Biochemist: The target is the ribosome assembly RNA-binding protein YhbY from Gammaproteobacteria: MKLSKYCYNYIMNINLSKKKLLRGQGHKLKPIITISDKGLSEALINEFEKTIDHHELIKIRIRNSDKKSRIKTLEELCQITKSYLISSIGNTALIFRKNSKPTEKTE

The starting antibody Fv is: VH: QVQLVQSGAEVKKPGSSVKVSCKASGYIDLRRFMNWVRQAPGQGLEWMGRVYLETGYADYAEKFKKRVTITADKSTSTAYMELSSLRSEDTAVYYCARRYTPGSPFAYWGQGTLVTVSS VL: EIVLTQSPDFQSVTPKEKVTITCSANSAIKYVYWYQQKPDQSPKLWVHGTSNLASGVPSRFSGSGSGTDFTLTINSLEAEDAATYYCHHEDGSIDTFGGGTKVEIK

Predicted complex (target, then binder):
């Protein structure tokens, strides 16, 4: 099975100009979600969904010591949530997802 | 209350395929996995895989990876499990199951779908 | 890969006596879940987080354990408790079940 097929397609859906803009915006962000060395859990995915809905562009930290494992985890997260991996530097990653619908106010 | 309602029992010949549906009703959060678990007669529970309802992303237990396809239709809140190249040992009750919240046990189970594979 | 081994496979127990069901993991895990299943029914959540009884579960049931060894106990067996019990572990990605323990009234 081609593990990166769907994630590659999501990464390539953002043109280079947009990617550069998002990297610039993300430079000063602090990580707000940490993925433990246990990897992805449904609870973590739920937290990620709420956070990226609110912020659209977020930085996360991955506490896995192995680079290949960190990349695989990031690709899986992006595939599950249909989000875009903008950059991955060391143990951090910048991820983007455009909100498709405004959240309806309940007030 | 979430309710999971599955398609009816099926009788299949060896070598064919079966597709079982599981419709979720009630309060539905599509940002959840629907799981598939089977139970052969007189045997225990065996996890087969899962699908994220919002996006259709699926993962599979290694044992089933080559023969099972799990999909979702988010517009109807329905998950599907298709098992191909059926053998007599695939005779089982197939359940869909869902957690109440992430990181919790399977609180919601479908009624089960008996699939009988016989010559 | 986590493997859960339940024992015994089967118990026939006199009413009012204690039933002990074990679930052993091949490596350390943080918690298990337990399910009760009666013939021709879907499994029912019975215990979560190793020791927390699900809603409606009688207080004669208790769960305990840590590391690799977990136990479901029925202090005083009632006829309605005759069923098969399964332990379950999840790591956020993969779900694993024990082989089951069938409990009957003698």
């Amino acid at each position: 099975m081609k593990l990166s097929k769907y994630c590659y397609n999501y990464i390539m859906n953002i043109n280079l100009s947009k990617k550069k803009l998002l990297r610039g915006q993300g430079h000063k962000l602090k990580p707000i979600i940490t993925i433990s060395d246990k990897g992805l859990s449904e609870a973590l995915i739920n937290e990620f969904e709420k956070t990226i809905d609110h912020h659209e562009l977020i930085k996360i930290r991955i506490r896995n010591s192995d680079k290949k494992s960190r990349i695989k985890t990031l690709e899986e997260l992006c595939q599950i949530t249909k989000s875009y991996l903008i950059s991955s530097i060391g143990n951090t990653a910048l991820i983007f997802r455009k909100n498709s619908k405004p959240t309806e106010k309940t007030e | 209350q979430v309710q999971l309602v599955q398609s009816g029992a099926e009788v299949k010949k060896p070598g064919s395929s079966v597709k079982v549906s599981c419709k979720a009703s009630g309060y539905i959060d599509l940002r959840r996995f629907m799981n598939w678990v089977r139970q052969a007669p007189g045997q225990g529970l065996e996890w087969m895989g899962r699908v994220y309802l919002e996006t259709g992303y699926a993962d599979y237990a290694e044992k089933f990876k080559k023969r099972v396809t799990i999909t979702a239709d988010k517009s109807t809140s329905t998950a599907y499990m298709e098992l191909s190249s059926l053998r007599s040992e695939d005779t089982a009750v197939y359940y869909c199951a869902r957690r109440y919240t992430p990181g919790s046990p399977f609180a919601y189970w479908g009624q089960g779908t008996l699939v009988t594979v016989s010559s | 890969e986590i493997v859960l081994t339940q024992s015994p496979d089967f118990q026939s127990v006199t009413p009012k006596e204690k039933v002990t069901i074990t679930c052993s993991a091949n490596s350390a895990i943080k918690y298990v879940y337990w399910y009760q299943q009666k013939p021709d029914q879907s499994p029912k959540l019975w215990v979560h987080g190793t020791s927390n009884l699900a809603s409606g579960v009688p207080s004669r049931f208790s769960g305990s354990g840590s590391g690799t060894d977990f136990t479901l106990t029925i202090n005083s067996l009632e006829a309605e408790d005759a069923a098969t019990y399964y332990c379950h572990h999840e790591d956020g990605s993969i779900d694993t079940f024990g082989g089951g323990t069938k409990v009957e009234i003698k």

Structural biologist: All the structures and binding outcomes we discuss are computed predictions, not measurements.

Biochemist: Numbering each chain sequentially, what does VL p.Tyr31Asn/p.Gly92Asn do?

Structural biologist: It is expected to help. VL position 31 makes no steady contact either way, but VL Asn92 rests against target Lys38, where glycine only grazed Leu40, Ser41 and Glu42. The pose shifts, with VH Arg50 now hydrogen-bonding to the target's Leu40 backbone and VH Arg99 packing against target Glu42. Either mutation could be responsible. This mutant becomes the parent.

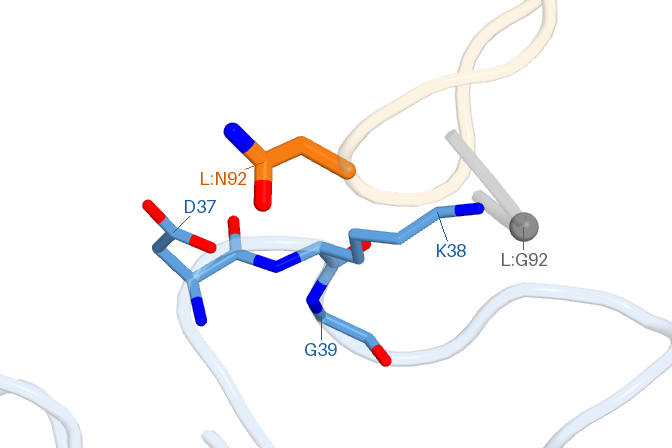
VL p.Gly92Asn near target Asp37, Lys38 and Gly39, with the old binder overlaid on the new pose (old residue gray, new orange, target blue). Throughout, dashed lines are the polar contacts of just the one model drawn; the text counts only contacts that most of the models share.

Biochemist: What about VH p.Gly103Pro/VL p.Asn92Asp?

Structural biologist: That is predicted to diminish binding, so the parent stays. VH Pro103 sits more closely against target Ala43, VL Asp92 still meets target Lys38, and VH Arg32 gains a hydrogen bond to target Asn46. These contacts don't explain the decline.

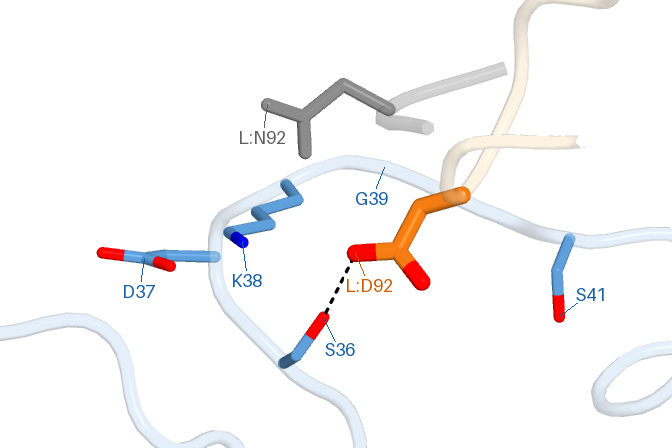
VL p.Asn92Asp beside target Asp37, Lys38 and Gly39.

Biochemist: And VH p.Tyr27Trp/p.Gly103Ala?

Structural biologist: It is computed to be strongly unfavorable. The original residues only brush target Thr106 and Ala103's neighbor on the target, Ala43, yet the mutant has no reliable pose. Added bulk or lost glycine flexibility may disturb the loops.

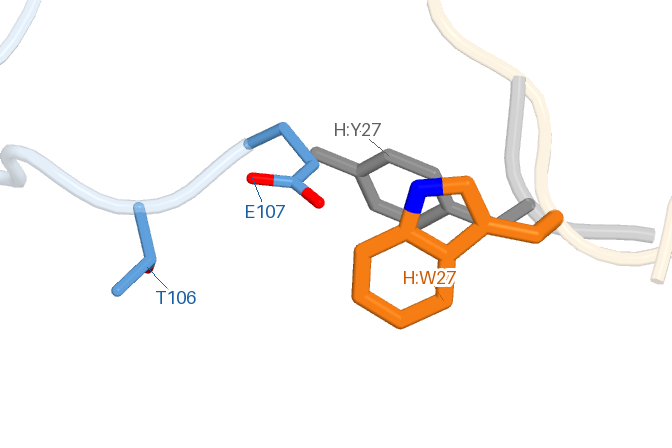
VH p.Tyr27Trp overlaid on the parent's pose, near target Thr106 and Glu107.

Biochemist: How does VH p.Phe33Tyr/p.Tyr57Arg fare?

Structural biologist: It is expected to hurt badly, and its placement is uncertain. In the parent, VH Phe33 lies against target Glu42 and Ile45, and VH Tyr57 against target Gln79 and Ile80. An added hydroxyl or charge may suit those nonpolar isoleucines poorly.

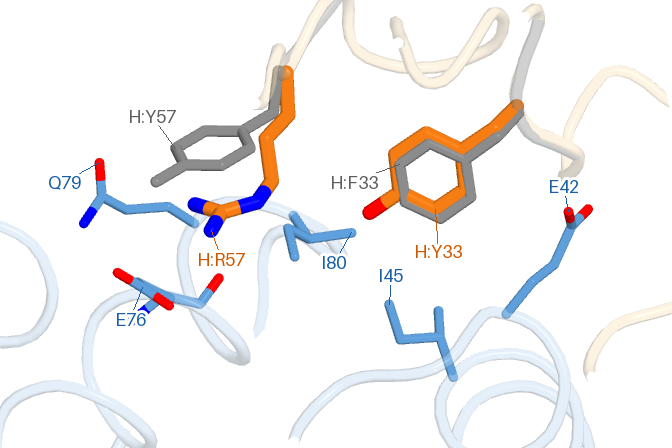
VH p.Phe33Tyr/p.Tyr57Arg on the parent's pose, near target Glu42, Ile45, Gln79 and Ile80.

Biochemist: What happens with VL p.Asp91Trp/p.Asn92Arg in CDR-L3?

Structural biologist: Predicted binding is essentially unchanged, and the parent is kept. VL Trp91 reaches target Asp37 and Lys38, where aspartate had no steady contact. VL Arg92 keeps the Lys38 packing and hydrogen-bonds to both target backbones. Extra contacts bring no evident benefit here.

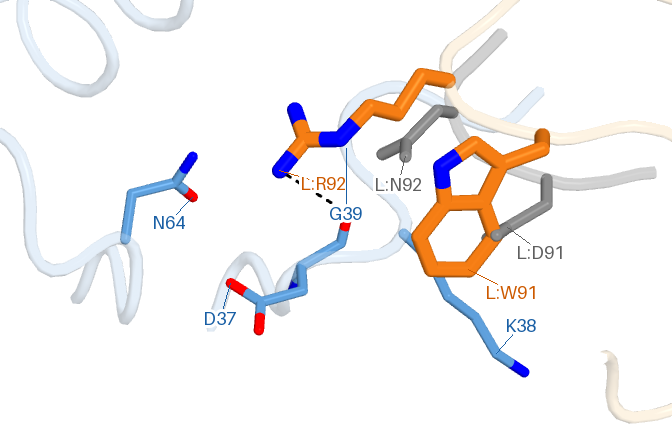
VL p.Asp91Trp/p.Asn92Arg beside target Asp37, Lys38 and Gly39.

Biochemist: And VH p.Pro102Ala/VL p.Asn92Asp?

Structural biologist: This pair is computed to be unfavorable. VH Ala102 retains proline's contacts with target Glu42, Ala43 and Asn46, but VL Asp92 only skims target Lys38, and VH Arg50 loses its backbone bond. Both mutants containing VL Asp92 fall behind, though neither isolates it.

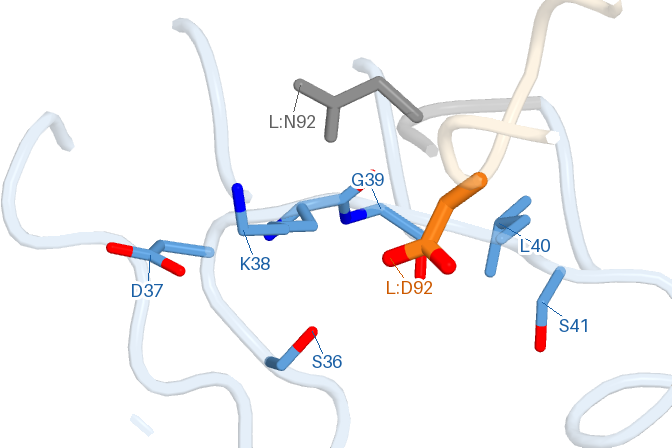
VL p.Asn92Asp near target Lys38, Gly39 and Leu40.

Biochemist: What does VH p.Arg32Glu/VL p.Asp91Thr do?

Structural biologist: It is predicted to diminish binding sharply, with no dependable pose. The parent's VH Arg32 forms a salt bridge with target Glu42, while VL Asp91 has no steady contact. Reversing the arginine's charge plausibly turns attraction into repulsion, although the VL mutation could contribute.

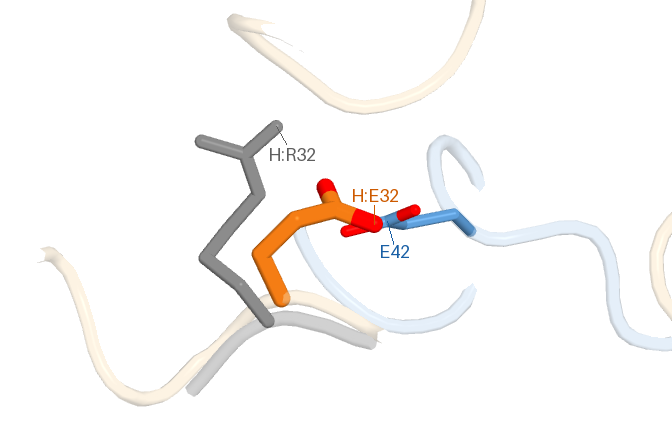
VH p.Arg32Glu on the parent's pose, beside target Glu42.

Biochemist: How about VH p.Thr55Ala/p.Tyr57Lys in CDR-H2?

Structural biologist: That is expected to hurt greatly. VH Ala55 still touches target Ile80 but lacks threonine's hydrogen bond to its backbone and the contact with target Lys82. VH Lys57 keeps tyrosine's partners, perhaps covering them less well than a ring. VH Arg99 also loses its packing against target Glu42.

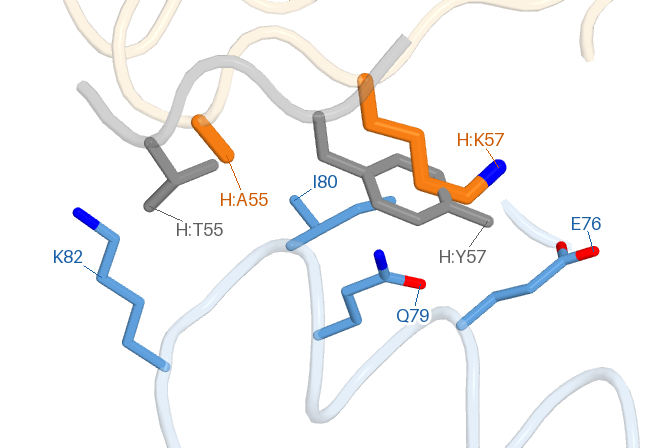
VH p.Thr55Ala/p.Tyr57Lys beside target Gln79, Ile80 and Lys82.

Biochemist: And VH p.Thr55Trp/p.Tyr57Ile at the same positions?

Structural biologist: It is computed to be highly unfavorable, and the mutant cannot be placed with confidence. Tryptophan lacks threonine's small hydroxyl group, and isoleucine lacks tyrosine's flat ring. Hydrophobicity alone seems insufficient around target Ile80.

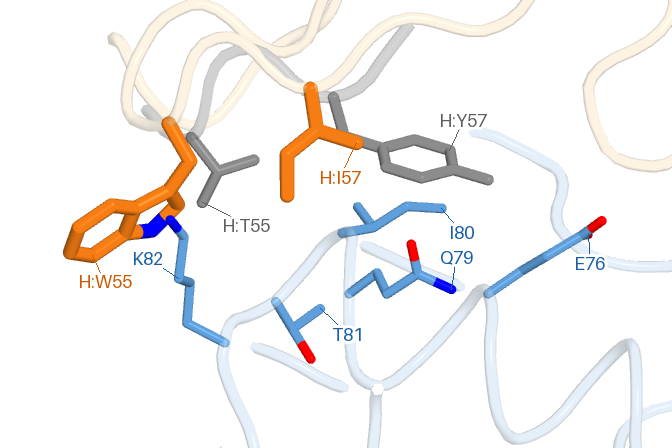
VH p.Thr55Trp/p.Tyr57Ile on the parent's pose, near target Gln79, Ile80 and Lys82.

Biochemist: What about VH p.Arg50Trp/p.Tyr52Gln?

Structural biologist: These are predicted to diminish binding substantially. VH Trp50 loses the bond to target Leu40. VH Gln52 scarcely reaches target Ile45 and Ile80, which tyrosine covered, and drops the hydrogen bond to target Glu49. The VH Thr55 bond and VH Arg99 packing also go. A new salt bridge from VH Glu54 to target Lys82 and a hydrogen bond from VH Tyr57 to target Glu76 apparently cannot compensate.

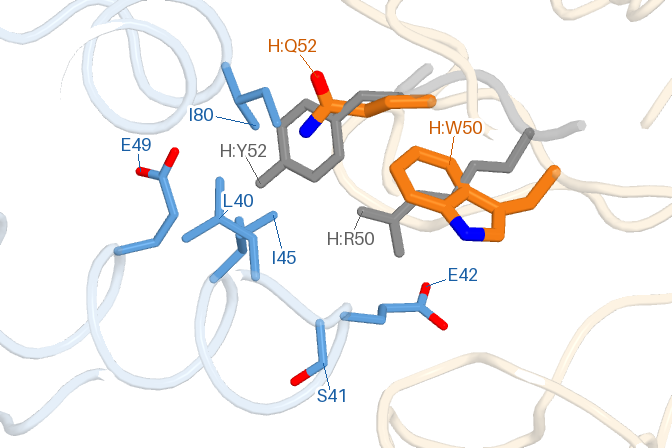
VH p.Arg50Trp/p.Tyr52Gln among target Leu40, Ile45, Glu49 and Ile80.

Biochemist: How does VH p.Tyr27Asn/p.Phe33Leu in CDR-H1 turn out?

Structural biologist: It is expected to hurt severely, leaving no trustworthy pose. VH Tyr27 only grazes the target, whereas VH Phe33 sits against target Glu42 and Ile45, where its ring shape may matter. However, both mutants altering VH Tyr27 also fare badly, so the cause stays open.

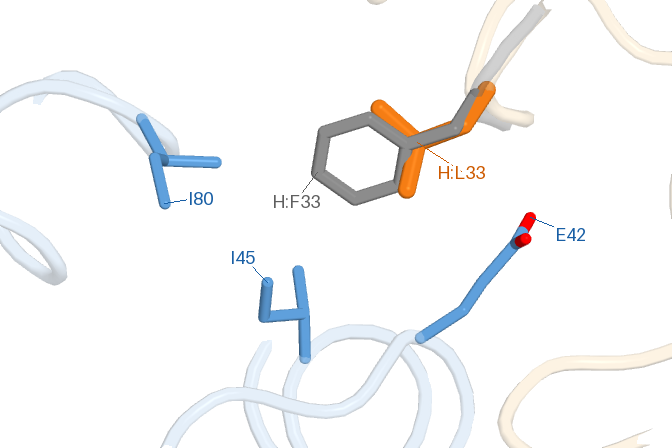
VH p.Phe33Leu on the parent's pose, near target Glu42, Ile45 and Ile80.

Biochemist: And VH p.Tyr57Leu/VL p.Asn92Ala?

Structural biologist: This mutant is computed to be unfavorable. VH Leu57 still meets target Gln79 and Ile80, and VL Ala92 keeps target Lys38 while adding Gly39. VH Lys74 now approaches target Lys82, so repulsion may contribute, as may losing the aromatic ring.

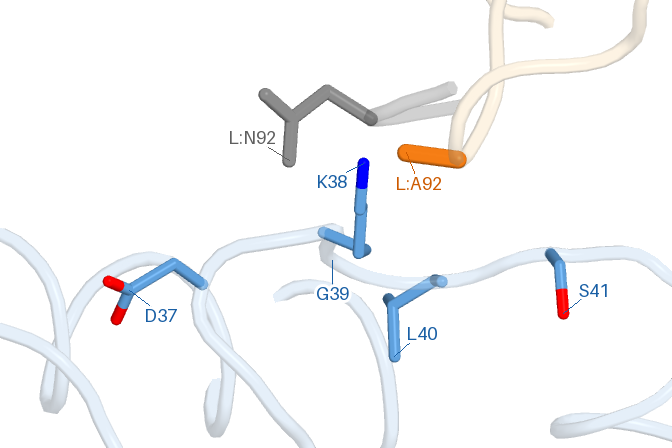
VL p.Asn92Ala beside target Lys38 and Gly39.

Biochemist: What does VH p.Pro102Trp/p.Gly103Gln do in CDR-H3?

Structural biologist: It is predicted to diminish binding. VH Trp102 keeps proline's partners and adds a backbone hydrogen bond with target Ala43, which VH Gln103, like glycine, only brushes. Despite extra packing elsewhere, VH Arg50 loses its bond to target Leu40, perhaps because the bulkier loop alters the fit.

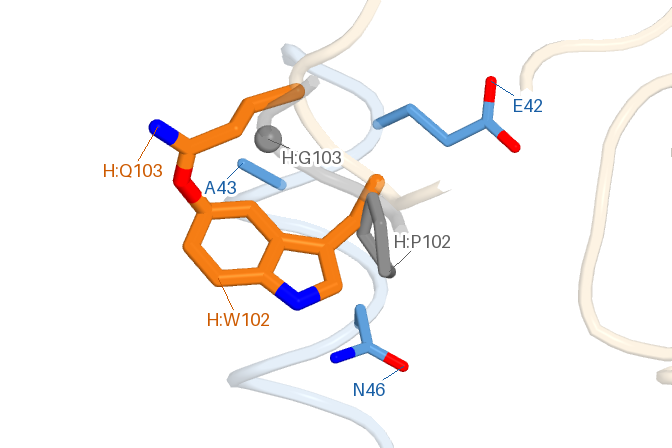
VH p.Pro102Trp/p.Gly103Gln beside target Glu42, Ala43 and Asn46.

Biochemist: And VH p.Met34Ile/p.Pro105Gly?

Structural biologist: This pair is predicted to boost binding, and the mutant becomes the parent. Neither position has steady target contact before or after, so direct contacts offer no explanation. The mutations may help CDR-H1 and CDR-H3 position their contacting residues.

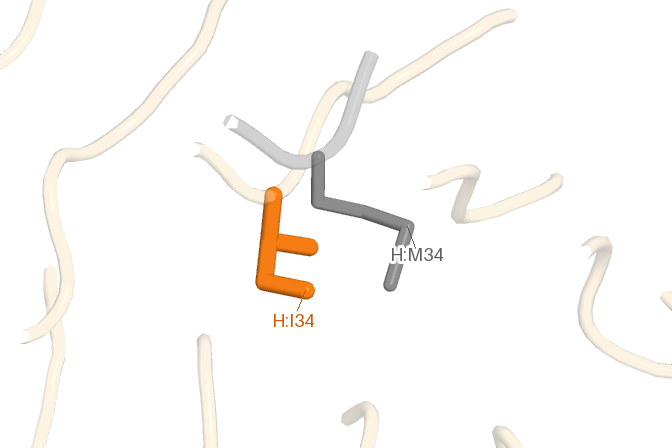
VH p.Met34Ile, with no target residue close enough to draw.

Biochemist: What about VH p.Arg99Asn/VL p.Ser93Phe?

Structural biologist: It is computed to be very unfavorable, with no reliable placement. In the parent, VH Arg99 forms a salt bridge with target Glu42, and VL Ser93 hydrogen-bonds to the target's Leu40 backbone. Asparagine lacks the charge and phenylalanine the hydroxyl, so either loss could matter.

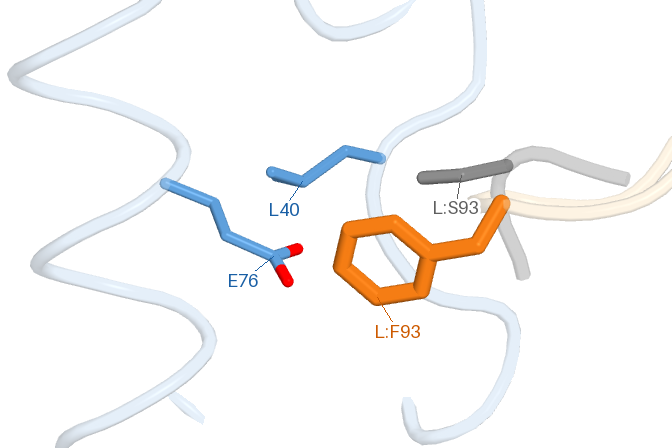
VL p.Ser93Phe on the parent's pose, near target Leu40 and Glu76.

Biochemist: Which design comes out best overall?

Structural biologist: The one carrying VL p.Tyr31Asn/p.Gly92Asn and VH p.Met34Ile/p.Pro105Gly. Its interface is confidently modelled, and together these mutations are predicted to boost binding greatly over the start: VH: QVQLVQSGAEVKKPGSSVKVSCKASGYIDLRRFINWVRQAPGQGLEWMGRVYLETGYADYAEKFKKRVTITADKSTSTAYMELSSLRSEDTAVYYCARRYTPGSGFAYWGQGTLVTVSS VL: EIVLTQSPDFQSVTPKEKVTITCSANSAIKNVYWYQQKPDQSPKLWVHGTSNLASGVPSRFSGSGSGTDFTLTINSLEAEDAATYYCHHEDNSIDTFGGGTKVEIK

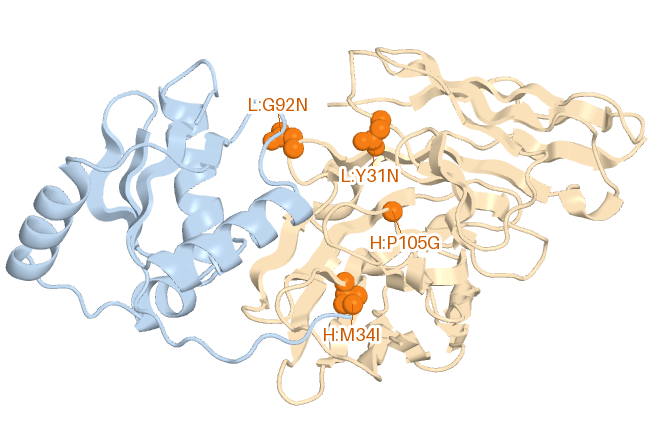
The whole final complex, with the target pale blue, the binder pale orange and side chains differing from the start as orange spheres.

Biochemist: So what does this target want from a binder?

Structural biologist: The predictions favor aromatic rings over target Ile45 and Ile80, supplied by VH Phe33, Tyr52 and Tyr57. They favor positive charge facing the acidic helix, with VH Arg99 at target Glu42, VH Arg32 retained, and the untested VH Arg31 at target Glu49 and Asp53.

They also favor hydrogen bonds to exposed target backbone: VH Thr55 to Ile80, VH Arg50 and VL Ser93 to Leu40, and the VL Asn92 backbone to Lys38. A compact VH Pro102 and Gly103 suit target Ala43, with VH Ile34 and Gly105 favored together outside the contact surface.

The predictions argue against acid facing target Glu42, replacing the central aromatics, or putting bulk in place of small hydrogen-bonding residues. Because the mutations come in pairs, each single-position preference remains an inference.